# Nanobody mutants against a DUF2147 domain-containing protein

The site on this DUF2147 domain-containing protein from Pseudomonadota mixes acidic and basic side chains with aromatic and aliphatic ones. A binder must cover the nonpolar surface while leaving nearby charges paired or solvated. All binding effects described here are estimated from modeled structures, and none has been tested experimentally.

Target sequence: MKLSMKTKAIVLAGLTTLSMSVMAAEPIIGTWQTYEDGQAKAQVRISQSGNTFTGVLVHGNTEKAKKYEGKTVLVGFKSVGNNAYEGKAKDPRWGFGLPATINVNGSHLSIKVPVKGSQTWSRIK

Starting nanobody: QLQLVESGGGLVQAGGSMRLSCAASRNIGFYDMGWHRQAPGKQRELVAKIFDSYTKYADSVKGRFTISRDNTKNTVYLQMNSLKVEDTAVYYCAATRFFSTKYYWGQGTQVTVSS

Numbering is sequential along each chain and follows no antibody scheme. Each mutant is made from, and compared with, the best nanobody so far, called the baseline.

## R97D

Binder Arg97, in CDR3, hydrogen-bonds through its backbone to target Arg93. With aspartate here, the mutant comes out behind in the prediction and has no reliable pose. Arginine may support the loop's shape or complement the site's acidic residues.

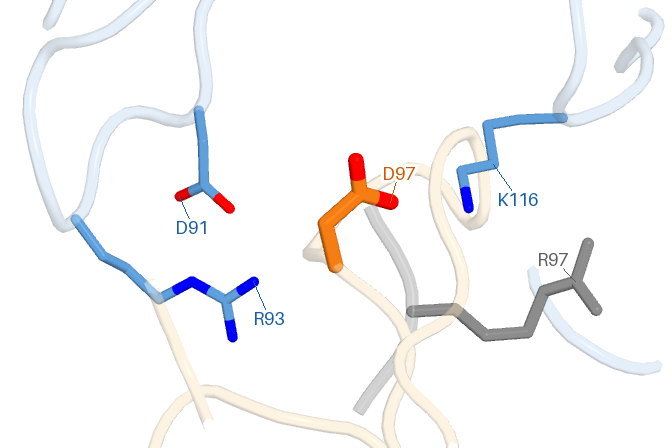
R97D with target Asp91, Arg93 and Lys116; close-ups show the old side chain in gray, the new in orange and target residues in blue. Throughout, dashed lines are the polar contacts of just the one model drawn; the description keeps to bonds found in a majority of the models.

## D32I

Isoleucine replaces CDR1 Asp32, which forms a salt bridge with target Lys116, lies near Asp91, and meets Trp94 through packing and a hydrogen bond. The result is a predicted loss. The mutant's placement is uncertain, perhaps because isoleucine can make neither polar interaction.

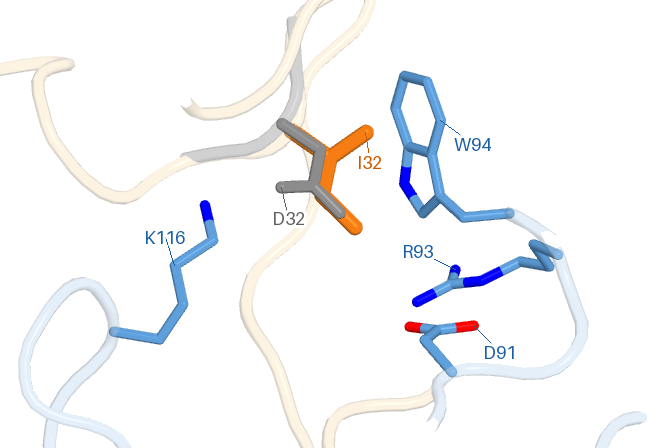
D32I, superimposed on the baseline pose, with target Asp91, Arg93, Trp94 and Lys116.

## F99W

CDR3 Phe99 rests against target Val73, Ala89, Lys90 and Asp91, with backbone hydrogen bonds to Lys41 and Asp91. Tryptophan brings a large predicted gain, and this mutant becomes the baseline.

Trp99 keeps those contacts, reaches target Leu74, Ile111 and Trp121, and hydrogen-bonds to the backbone of target Lys90, although binder Asp32 stops packing against target Trp94. The larger indole probably fills a hydrophobic pocket more completely, while offering an NH donor that phenylalanine lacks.

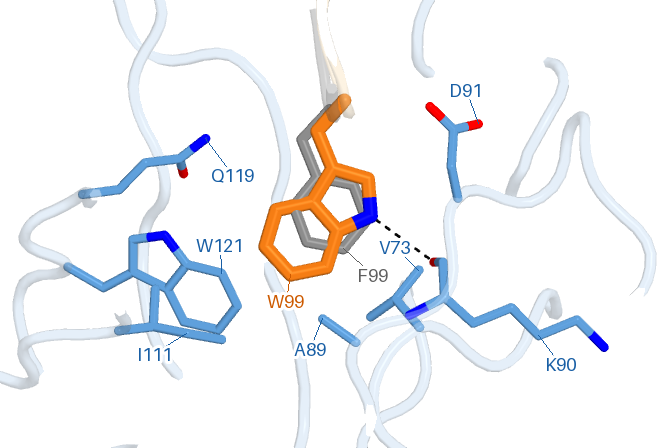
F99W with target residues including Val73, Lys90, Ile111 and Trp121.

## Y103H

This mutation puts histidine in place of CDR3 Tyr103, a hydrogen-bond partner of target Arg93. The mutant falls behind in the prediction. Histidine only grazes the arginine and is probably too short to substitute for the tyrosine hydroxyl.

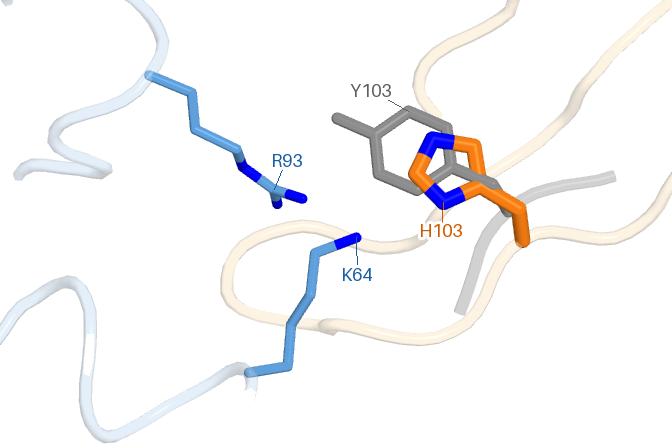
Y103H with target Lys64 and Arg93.

## D32W

In the baseline, binder Asp32 still pairs with target Lys116 near Asp91. Changing it to tryptophan gives a predicted loss. The indole lies against target Trp94 and Phe96, and some contacts form elsewhere, but binder Lys49 loses its bond to target Arg93 and binder Phe51 leaves target Trp94. As with isoleucine, nonpolar bulk seems a poor exchange for a small, charged side chain.

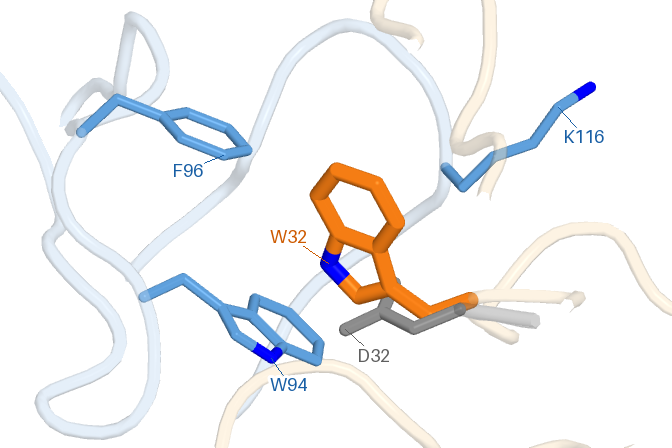
D32W with target Trp94, Phe96 and Lys116.

## G29I

CDR1 Gly29, which just brushes target Lys116, becomes isoleucine. The prediction is essentially unchanged, and glycine stays. Isoleucine finds no consistent partner, suggesting that it lies outside the interface.

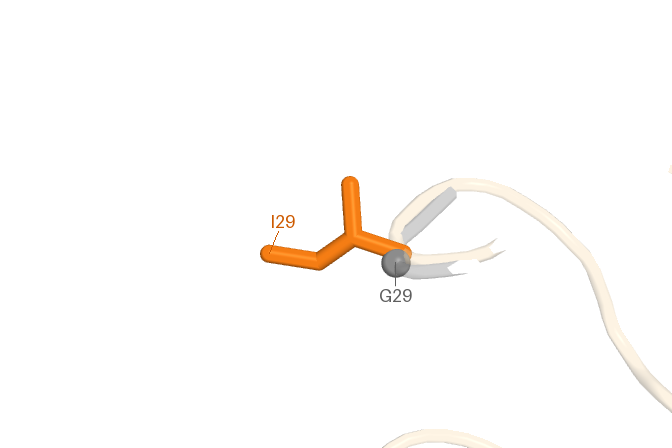
G29I, with no target residue near enough to draw.

## W99M

Methionine replaces binder Trp99, which occupies the target pocket lined by Val73, Leu74, Ala89, Ile111 and Trp121. This mutant comes out behind in the prediction. Its backbone bonds survive, but packing shrinks to target Val73 and Asp91, and the bond to Lys90 disappears. Hydrophobicity alone appears insufficient without the indole's breadth and donor group.

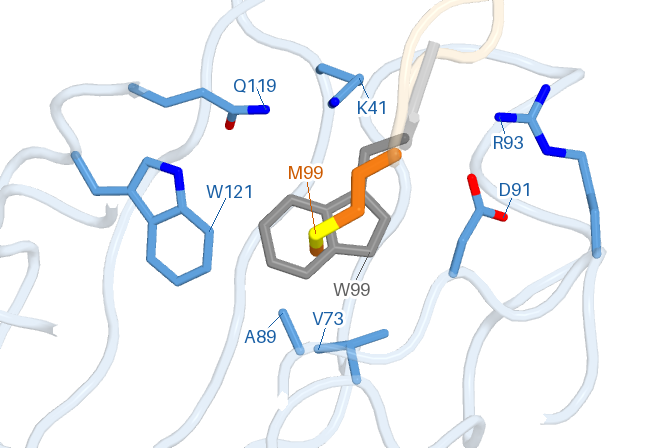
W99M with target residues including Val73, Ala89, Asp91 and Trp121.

## S100F

CDR3 Ser100 hydrogen-bonds to target Glu36 and, through its backbone, to target Arg93. Phenylalanine comes out about level in the prediction and is not retained. The ring leans on Glu36, the backbone bond persists, and binder Lys102 gains a backbone bond to the same glutamate. These contacts may offset the missing hydroxyl.

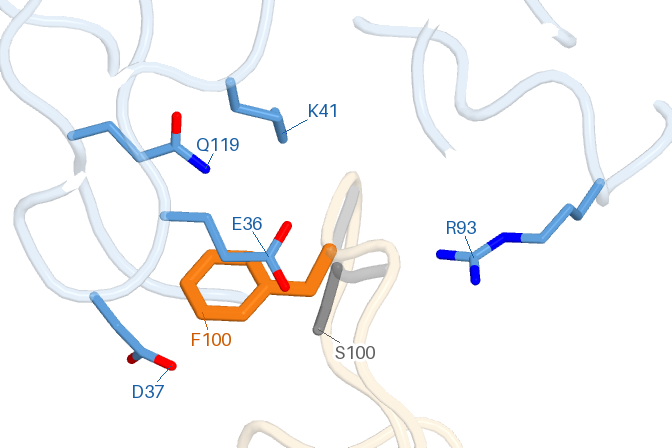
S100F with target residues including Glu36, Asp37 and Arg93.

## D52E

CDR2 Asp52, which has no consistent target contact in this baseline, is lengthened to glutamate. There is no clear predicted gain or loss, so aspartate remains. Glutamate forms a salt bridge with target Lys116, but the cost of desolvating and ordering it may cancel the benefit.

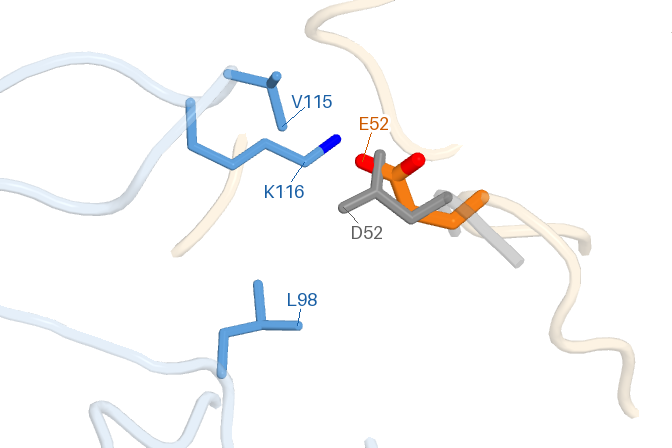
D52E with target Leu98, Val115 and Lys116.

## F51M

CDR2 Phe51 sits against target Trp94, Leu98 and Lys116. The methionine mutant comes out ahead in the prediction, and F51M joins F99W in the baseline.

Met51 keeps these partners and adds target Phe96, while binder Thr96 gains a hydrogen bond to target Arg93. A flexible thioether chain probably follows this uneven nonpolar surface better than a rigid ring does.

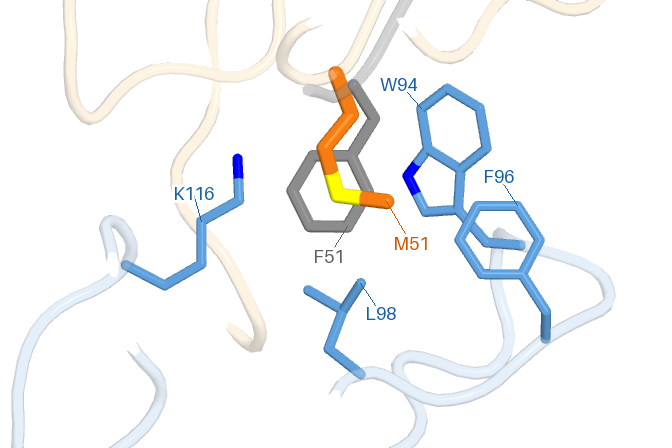
F51M with target Trp94, Phe96, Leu98 and Lys116.

## R97E

Glutamate replaces binder Arg97, whose backbone bonds to target Arg93. A large predicted loss follows, and no dependable binding arrangement emerges. As with aspartate, the mutation removes whatever support arginine provides and may add repulsion from the target's acidic residues.

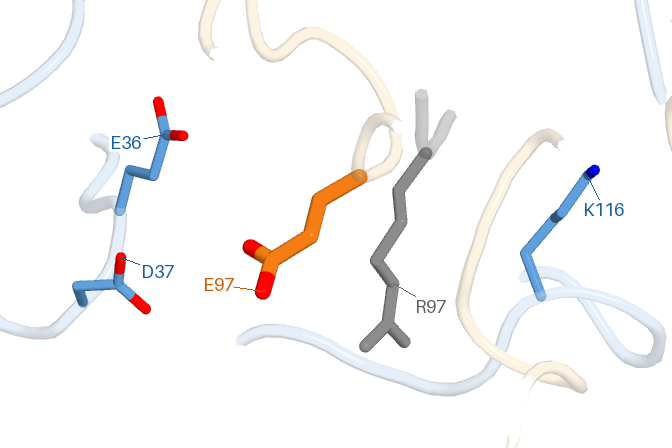
R97E with target Glu36, Asp37 and Lys116.

## M51W

Binder Met51 spans target Trp94, Phe96, Leu98 and Lys116. Tryptophan here puts the mutant far behind in the prediction. It retains only the aromatic partners, and a salt bridge that binder Asp52 makes to target Lys116 in this baseline is lost. The indole is probably too bulky and rigid for this patch.

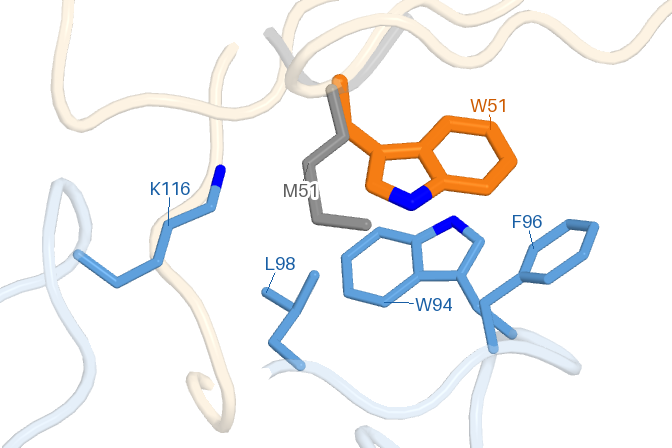
M51W with target Trp94, Phe96, Leu98 and Lys116.

## F30A

CDR1 Phe30, which contacts target Lys116 in the starting design but now only skims Val115, is trimmed to alanine. The result is a predicted gain, and F30A is carried forward.

Ala30 lightly touches target Val115 and Lys116. Binder Asp32 regains its hydrogen bond to target Trp94, while binder Thr96 loses its bond to target Arg93. Removing an underused ring may let CDR1 settle, though the contacts do not clearly explain the result.

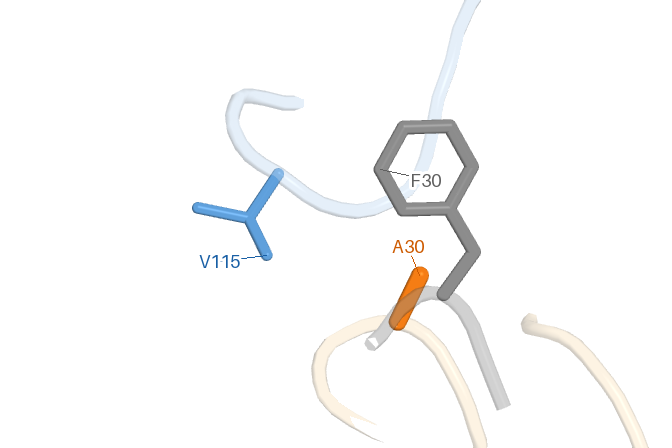
F30A with target Val115.

## R97S

Binder Arg97, with its backbone bond to target Arg93, changes to small, neutral serine. The mutant comes out far behind in the prediction, with Ser97 making only marginal contact with target Asp91. Repulsion alone therefore cannot explain the results at this position. Arginine's charge or length seems to contribute something that its backbone contact does not reveal.

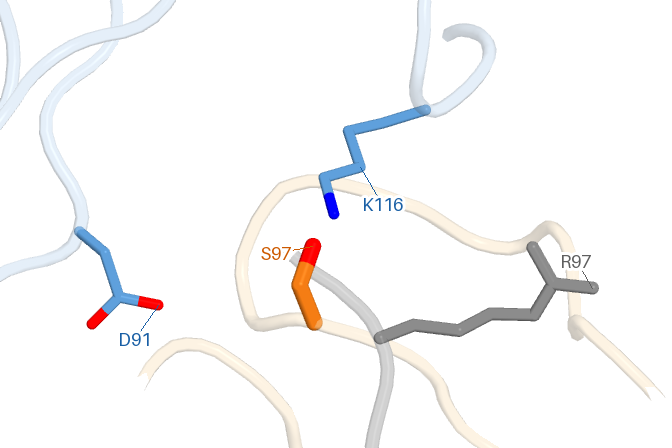
R97S with target Asp91 and Lys116.

## S100G

Glycine replaces binder Ser100, the partner of target Glu36 and Arg93. Predicted binding is about the same, and serine is kept. The bond to Arg93 holds, while that to Glu36 goes. In CDR1, Gly29 and Ala30 engage target Lys116, and binder Asp32 trades its salt bridge for packing against target Trp94. Together with S100F, this suggests that position 100 contributes mainly through its backbone.

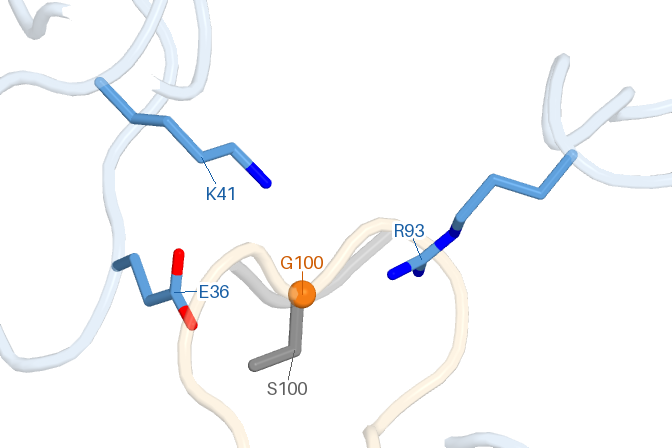
S100G with target Glu36, Lys41 and Arg93.

## K49E

CDR2 Lys49 hydrogen-bonds to the backbone of target Arg93 and lies along target Trp94. Reversing its charge leaves the prediction roughly level, so the baseline stands. Glu49 keeps the packing, and binder Lys56 picks up both of the original interactions, which probably compensates for the lost bond.

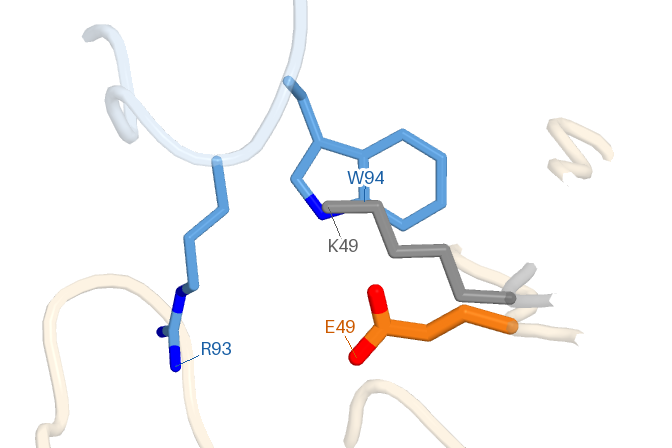
K49E with target Arg93 and Trp94.

## F30A+F51M+F99W

The best design of the series is F30A+F51M+F99W. It comes out far ahead of the starting nanobody in the prediction, and its interface is modeled with confidence.

Final nanobody: QLQLVESGGGLVQAGGSMRLSCAASRNIGAYDMGWHRQAPGKQRELVAKIMDSYTKYADSVKGRFTISRDNTKNTVYLQMNSLKVEDTAVYYCAATRFWSTKYYWGQGTQVTVSS

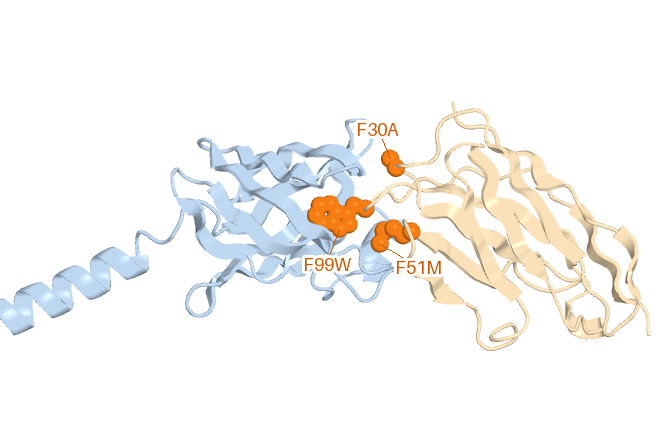
The final complex, with the target in pale blue, the binder in pale orange and the F30A+F51M+F99W side chains as orange spheres.

## What the target wants from a binder

The predictions favor an interface anchored by CDR3. Binder position 99 does best with tryptophan, which reaches target Leu74, Ile111 and Trp121 and bonds to the Lys90 backbone. Arginine is preferred at 97, and tyrosine over histidine at 103. Binder Tyr54, Phe98 and Thr101 also contact the target, but no mutant tests them.

Outside CDR3, the predictions favor flexible, nonpolar methionine at binder position 51, aspartate at 32 near target Trp94 and Lys116, and a small side chain at 30. Positions 29, 49, 52 and 100 tolerate the mutations tried without a predicted gain, even when a salt bridge is added.

The changes to avoid, by these predictions, are acidic residues or serine at 97, hydrophobic bulk at 32, tryptophan at 51 and a smaller side chain at 99. Added size appears to help only where the target has a pocket to receive it.